Biochemist: The target is a DUF3630 family protein from Chitinophagaceae.

Target sequence: MQTKNGYPEVVLAAPCESSFFYTTADWLRHEIGISFCNKEKQQNSIYWKFYFGTGIIVLKYDPSTGISLCPAQFANATIEEKAAFKMLTDTMEKANVLIS

Starting minibinder sequence: MSILEAFRNLAESLGMSFEEAVEELKRLFPGPNFSRALDKLEEAYRKRKEENGEEKLILPEGALSKEEERYFSPSHFFPIRYALRRYKERRQ

Folding the sequences together gives this model.
Amino acid sequence: MQTKNGYPEVVLAAPCESSFFYTTADWLRHEIGISFCNKEKQQNSIYWKFYFGTGIIVLKYDPSTGISLCPAQFANATIEEKAAFKMLTDTMEKANVLIS
Amino acid sequence: MSILEAFRNLAESLGMSFEEAVEELKRLFPGPNFSRALDKLEEAYRKRKEENGEEKLILPEGALSKEEERYFSPSHFFPIRYALRRYKERRQ
């Protein structure tokens, strides 16, 4: 999944309350088994990073755009990091999280 | 499957009434917009149940706004399902 910003991004939710972000993050921890290694909050946006395979992935929240996942290095993500991102999104699809 | 039917099925799978699931979700996801959407969903459920029983739970056109319906789309439904499942797990 590519965006107009030159990196893959998966939208998990349209604009919503931040409680949905924290529940989504908790799901990733408990069902996928990830651990967040960096938690950053800037005004109304939330950026939580975690390792997955050979890459670092960020769970993003913004009240105007919703919740999404992308490689933490965005357009600078390596081929290996993009592959790790695809592994995560494939896993989430099998768990029926990304069905639209 | 309609939003009403999907939500009823979720609640039923967890041993919860429709109304119990609505009240717990209001607590788990506080906020006026989601609470309003849940109230409208519950009212639609009561009306359809009174009219047709559990056999025909079709959400009336216009019962929820498009913004409100998004809460029950597949992208939002998994956090709802997960949150209710965790709630029930803690009660066991």

Structural biologist: However plausible they seem, the structures and binding effects here are all computed, not measured.

Biochemist: What does His76Asn do in the binder's fifth helix?

Structural biologist: It is predicted to weaken binding greatly. His76 rests against the target's Ala13, Ala14 and Phe20, and the smaller asparagine may cover that patch too poorly in this version of the binder. The mutant cannot be placed reliably on the target, so there are no new contacts to check that against. The starting design remains the current lead.

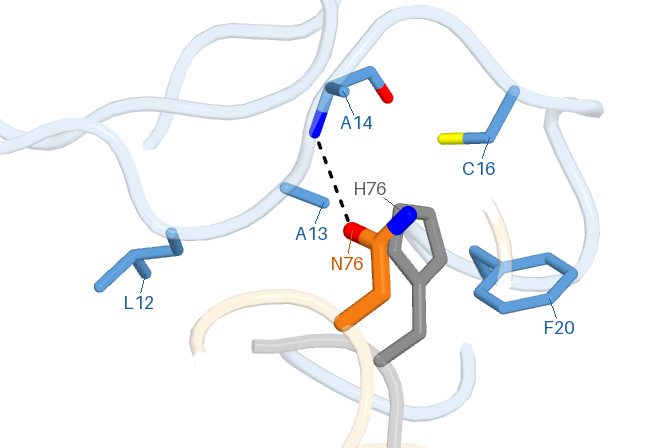
His76Asn, with the old side chain in gray, the new one in orange, and target residues Leu12, Ala13, Ala14, Cys16 and Phe20 in blue. Only one of the repeated predictions is pictured each time, with dashes for its possible hydrogen bonds; only those that persist from model to model count as bonds in the text.

Biochemist: What about Tyr71Glu, in the fourth helix?

Structural biologist: This substitution is predicted to weaken binding, so Tyr71 stays. The tyrosine lies against the target's Glu17 and Phe20 and hydrogen-bonds to Glu17. Glutamate gives up those contacts and brings a negative charge close to Glu17, which probably repels it. The binder gains hydrogen bonds elsewhere, from the Gly31 backbone to Glu17 and from Ser75 to the target's Ala14 backbone, but they apparently do not compensate.

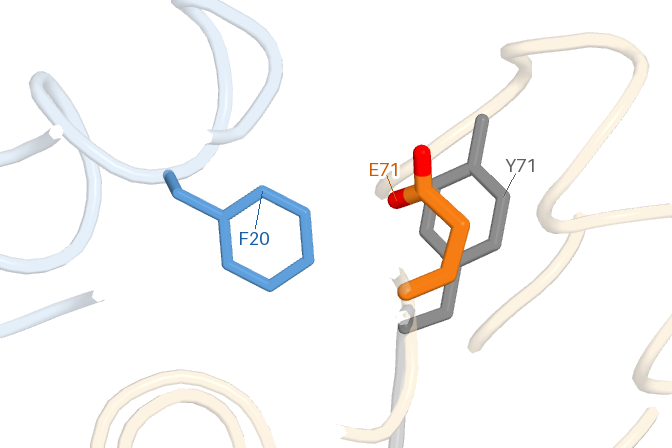
Tyr71Glu near target Phe20, with the old binder superimposed on the new pose.

Biochemist: How does the loop substitution Phe29Leu fare?

Structural biologist: It is predicted to strengthen binding, and this mutant becomes the current lead. Leucine touches the same residues of a target helix as phenylalanine: Ser19, Phe20 and Thr23. The gains are nearby, where the backbones of the binder's Pro30 and Asn33 now hydrogen-bond to the target's Ser19 and Glu17, respectively. A smaller hydrophobic side chain may let this stretch settle closer.

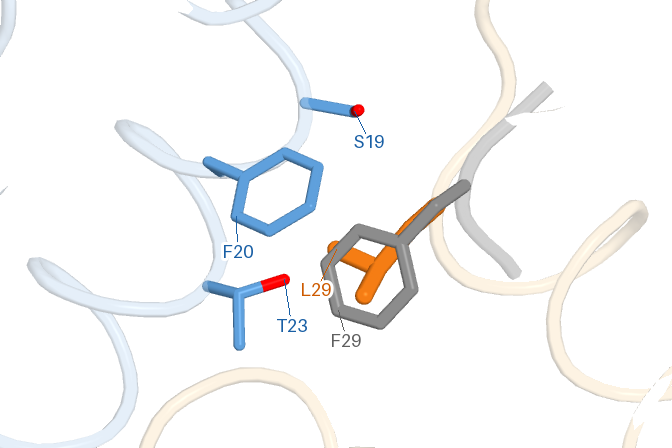
Phe29Leu beside target Ser19, Phe20 and Thr23.

Biochemist: And the same exchange in the third helix, Phe34Leu?

Structural biologist: Here leucine is predicted to weaken binding, and Phe34 is retained. Both side chains touch the target's Phe20, but the mutant loses the hydrogen bond from this position's backbone to the target's Glu17. I infer that the larger aromatic ring fits Phe20 better and helps hold the backbone in place.

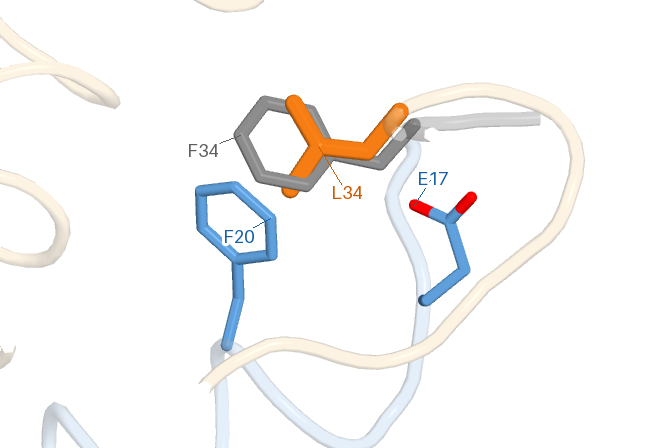
Phe34Leu with target Glu17 and Phe20.

Biochemist: What happens with Pro79Ile, in the fifth helix?

Structural biologist: Binding is predicted to strengthen, making Phe29Leu/Pro79Ile the current lead. Proline meets only Phe20 on the target, whereas isoleucine also reaches Thr23. Elsewhere, the binder's Arg70 comes into contact with the target's Ala14. The branched hydrophobic side chain probably fills the space against the target helix more completely, and replacing proline may also suit the binder's own helix.

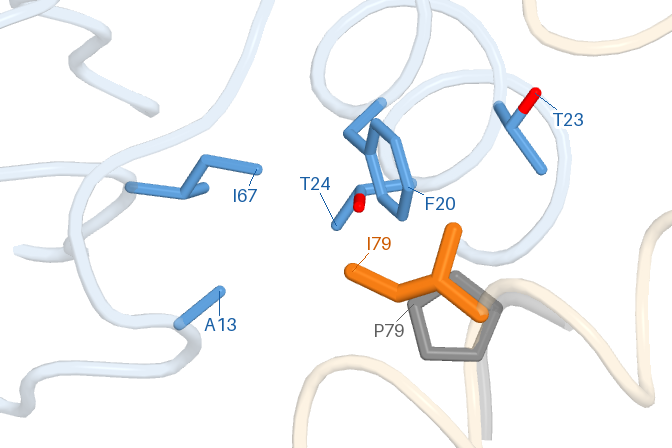
Pro79Ile among target Ala13, Phe20, Thr23, Thr24 and Ile67.

Biochemist: What is the effect of Arg70Leu, in the fourth helix?

Structural biologist: Predicted binding is about the same, so the substitution is not carried forward. Arginine leans on Ala14 in a target loop, while leucine only grazes it. That suggests close contact here contributes little.

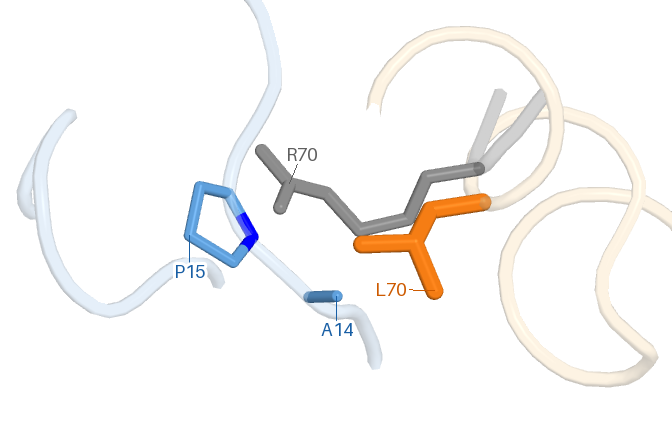
Arg70Leu near target Ala14 and Pro15.

Biochemist: And Ser75Leu, in the fifth helix?

Structural biologist: It is predicted to leave binding essentially unchanged, and Ser75 stays. Serine hydrogen-bonds to the backbone of the target's Leu12. Leucine trades that bond for nonpolar contact with Leu12 and Ala13, while the binder's Ile80 loses touch with the target's Phe20. The gains and losses may simply cancel.

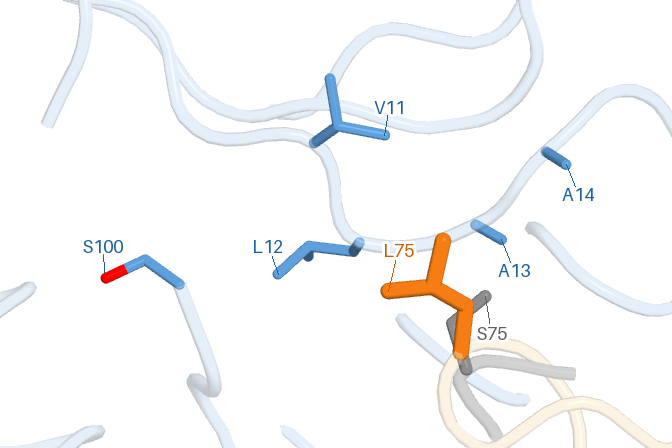
Ser75Leu with target Val11, Leu12, Ala13, Ala14 and Ser100.

Biochemist: Farther along that helix, what does Tyr82Arg do?

Structural biologist: Arginine is predicted to weaken binding and is not adopted. Tyr82 lies across the target's Thr23, Asp26 and Trp27 and hydrogen-bonds to Asp26. Arginine still touches Thr23 and Trp27 and forms salt bridges with the target's Asp26 and Glu31, but the binder's Leu29 loses contact with Thr23. Surface salt bridges often yield little because the charged groups must shed water, and these probably cannot replace a well-seated aromatic ring.

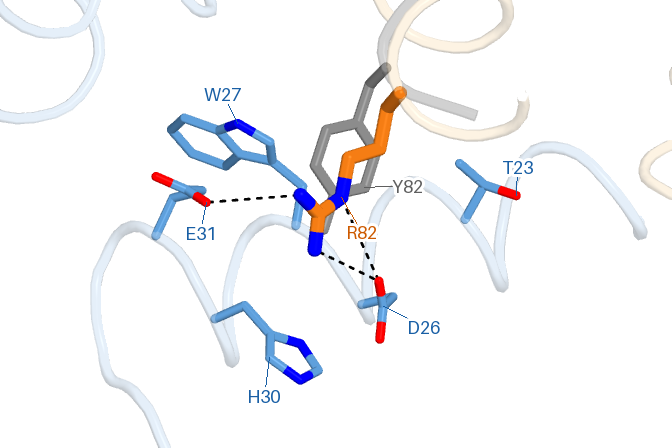
Tyr82Arg facing target Thr23, Asp26, Trp27, His30 and Glu31.

Biochemist: How does Tyr82Met compare with the current lead?

Structural biologist: It too is predicted to weaken binding, so tyrosine remains. Methionine keeps only the contact with the target's Trp27, giving up Thr23 and Asp26 along with the hydrogen bond. The binder's Arg86 gains some contact with Asp26, apparently too little to compensate. Together, the mutants at position 82 suggest that this site prefers tyrosine's combination of a broad ring and a polar tip.

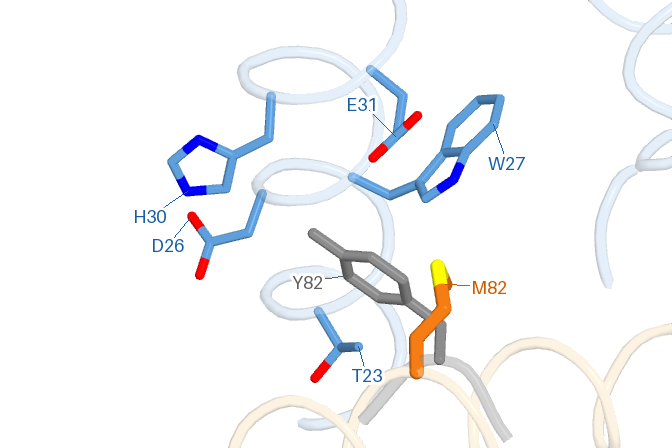
Tyr82Met alongside target Thr23, Asp26, Trp27, His30 and Glu31.

Biochemist: What does His76Asn do in the current lead?

Structural biologist: This time it is predicted to strengthen binding, and the current lead becomes Phe29Leu/His76Asn/Pro79Ile. In this background, histidine hydrogen-bonds to the target's Ala14 backbone and touches Ala14, Cys16 and Phe20. Asparagine keeps that bond and nestles against Ala13 and Ala14, where its compact amide seems to suit the target loop.

The same substitution is predicted to be very damaging in the starting design, so context matters. Perhaps Leu29 and Ile79 secure the region around Phe20 well enough to make the histidine ring dispensable, though these mutants do not reveal whether one or both are responsible.

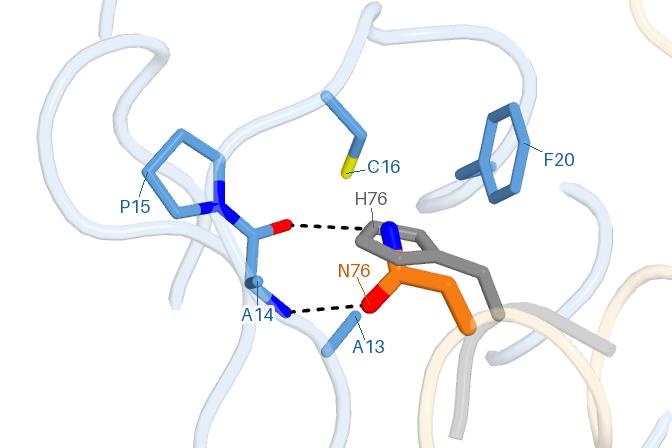
His76Asn beside target Ala13, Ala14, Pro15, Cys16 and Phe20.

Biochemist: And Arg70Leu in this background?

Structural biologist: Again, little change in binding is predicted, and Arg70 stays. Arginine now touches the target's Ala14 and Pro15, while leucine reaches only Ala14. The binder's Arg86 also loses its hydrogen bond to the target's His30. Neither lost interaction appears to matter much.

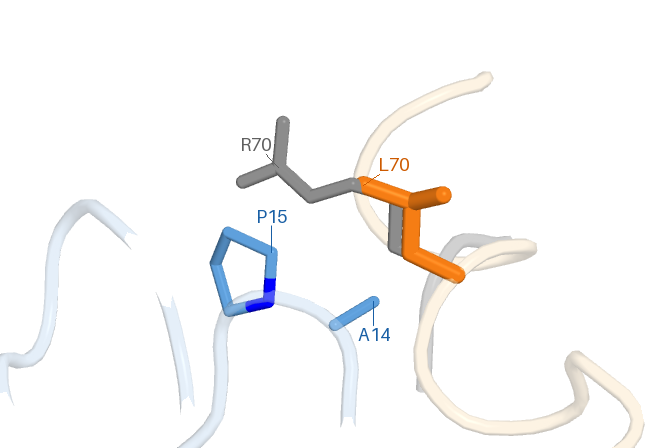
Arg70Leu next to target Ala14 and Pro15.

Biochemist: What about Asn33Ser, in the third helix?

Structural biologist: The prediction is neutral for binding, so the current lead stands. Both residues hydrogen-bond to the target's Glu17 through their own backbone, which probably explains why one small polar side chain serves as well as the other.

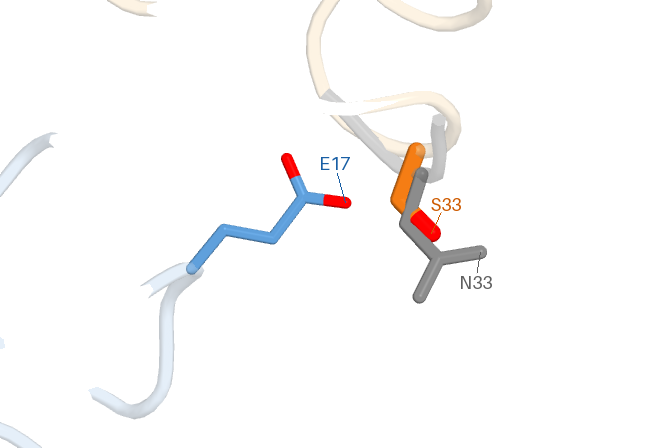
Asn33Ser with target Glu17.

Biochemist: How does Glu23Arg, in the binder's second helix, turn out?

Structural biologist: Binding is predicted to stay much as it is, and Glu23 is kept. Neither side chain makes a consistent contact with the target, so reversing the charge presumably has little to act on.

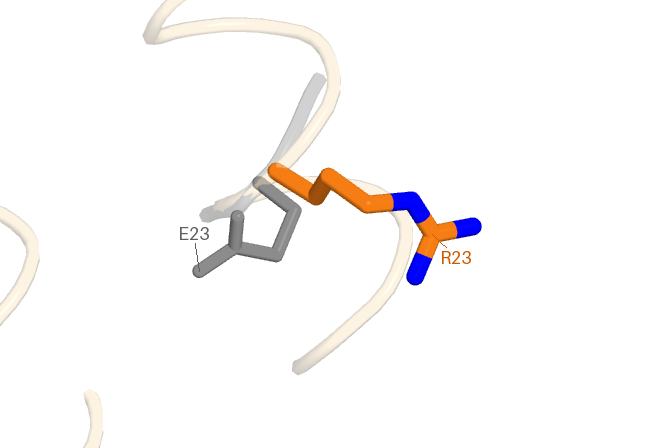
Glu23Arg, with no target residue close enough to be drawn.

Biochemist: What does Phe34Arg do?

Structural biologist: It is predicted to weaken binding sharply and is set aside. Phe34 sits against the target's Phe20, with its backbone bonded to the target's Glu17. With arginine, no dependable bound arrangement emerges, so its contacts are unknown. A likely cause is the cost of putting a charge into a hydrophobic contact. Since leucine also falls short here, the ring's size and shape seem to matter as well.

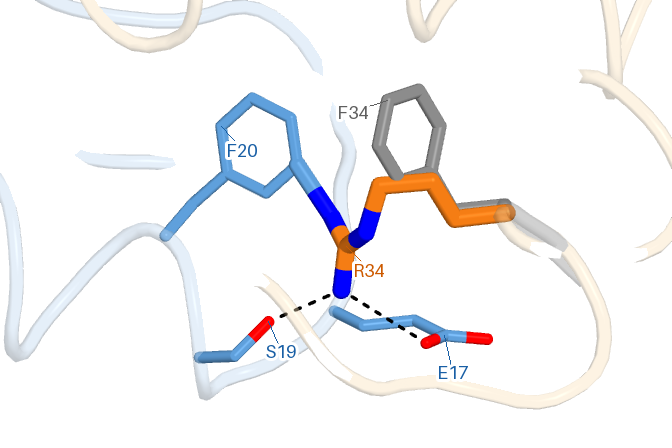
Phe34Arg near target Glu17, Ser19 and Phe20.

Biochemist: And Ser75Asn?

Structural biologist: Predicted binding hardly moves, so serine stays. In the current lead, Ser75 only brushes the target's Leu12, Ala13 and Ala14, while asparagine makes firmer contact with Leu12. The binder's Tyr71 gains contact with the target's Glu17, and Arg86 loses its hydrogen bond to the target's His30. With leucine also tolerated earlier, position 75 looks permissive.

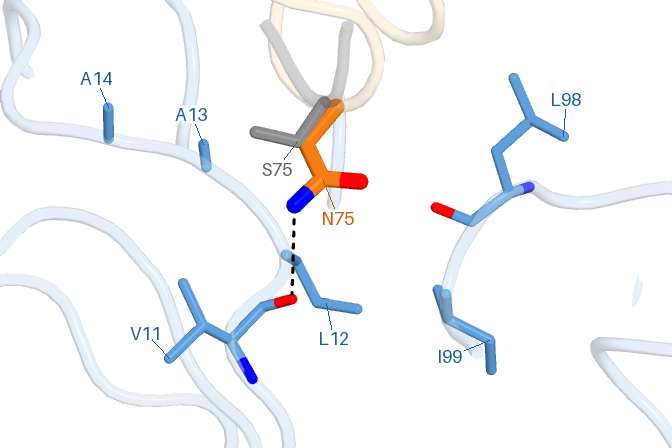
Ser75Asn among target Val11, Leu12, Ala13, Ala14, Leu98 and Ile99.

Biochemist: What happens with Arg86Lys, in the fifth helix?

Structural biologist: It is predicted neither to strengthen nor to weaken binding appreciably, and Arg86 is retained. Arginine forms a salt bridge with the target's Asp26 and both touches and hydrogen-bonds to its His30. Lysine preserves just the salt bridge, while the binder's Tyr71 gains contact with the target's Glu17. The interaction with His30 again seems dispensable.

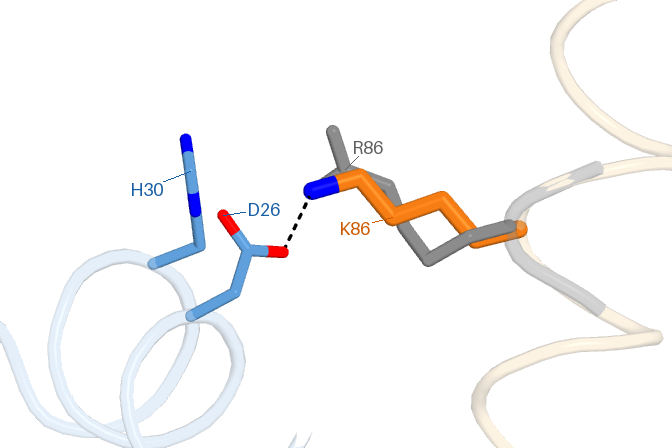
Arg86Lys opposite target Asp26 and His30.

Biochemist: Which design comes out best overall?

Structural biologist: Phe29Leu/His76Asn/Pro79Ile. Together, these substitutions are predicted to strengthen binding greatly over the starting design, and the interface is modelled with confidence.

Final sequence: MSILEAFRNLAESLGMSFEEAVEELKRLLPGPNFSRALDKLEEAYRKRKEENGEEKLILPEGALSKEEERYFSPSNFFIIRYALRRYKERRQ

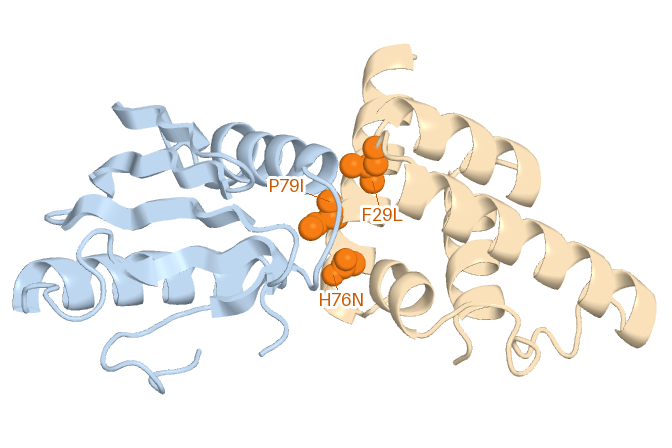
The whole final complex, with the target in pale blue, the binder in pale orange, and the substituted side chains Leu29, Asn76 and Ile79 as orange spheres.

Biochemist: So what does this target want from a binder?

Structural biologist: The predictions favor a hydrophobic cluster around the target's Phe20, supplied by the binder's Leu29, Phe34, Tyr71, Ile79 and Ile80. Shape matters at each position tested: leucine is preferred to phenylalanine at 29, the reverse holds at 34, and isoleucine is preferred to proline at 79.

Farther along the target helix, they favor tyrosine at binder position 82, meeting Trp27 and hydrogen-bonding to Asp26. Either arginine or lysine at 86 can pair with that aspartate. The binder's Phe78 also contacts the target's Trp27 and Val97, although no substitution tests its importance.

Backbone hydrogen bonds border the cluster, running from binder position 30 to the target's Ser19 and from 33 and 34 to its Glu17. Asparagine at binder position 76 is favored against the target's Ala14 backbone, but only in the background carrying Leu29 and Ile79. Binder positions 23, 33, 70 and 75 tolerate the substitutions tried without benefiting.

The predictions argue against a negative charge at binder position 71 near the target's Glu17, a charged or smaller side chain at 34, and trading the ring at 82 for a flexible chain, even one that adds salt bridges.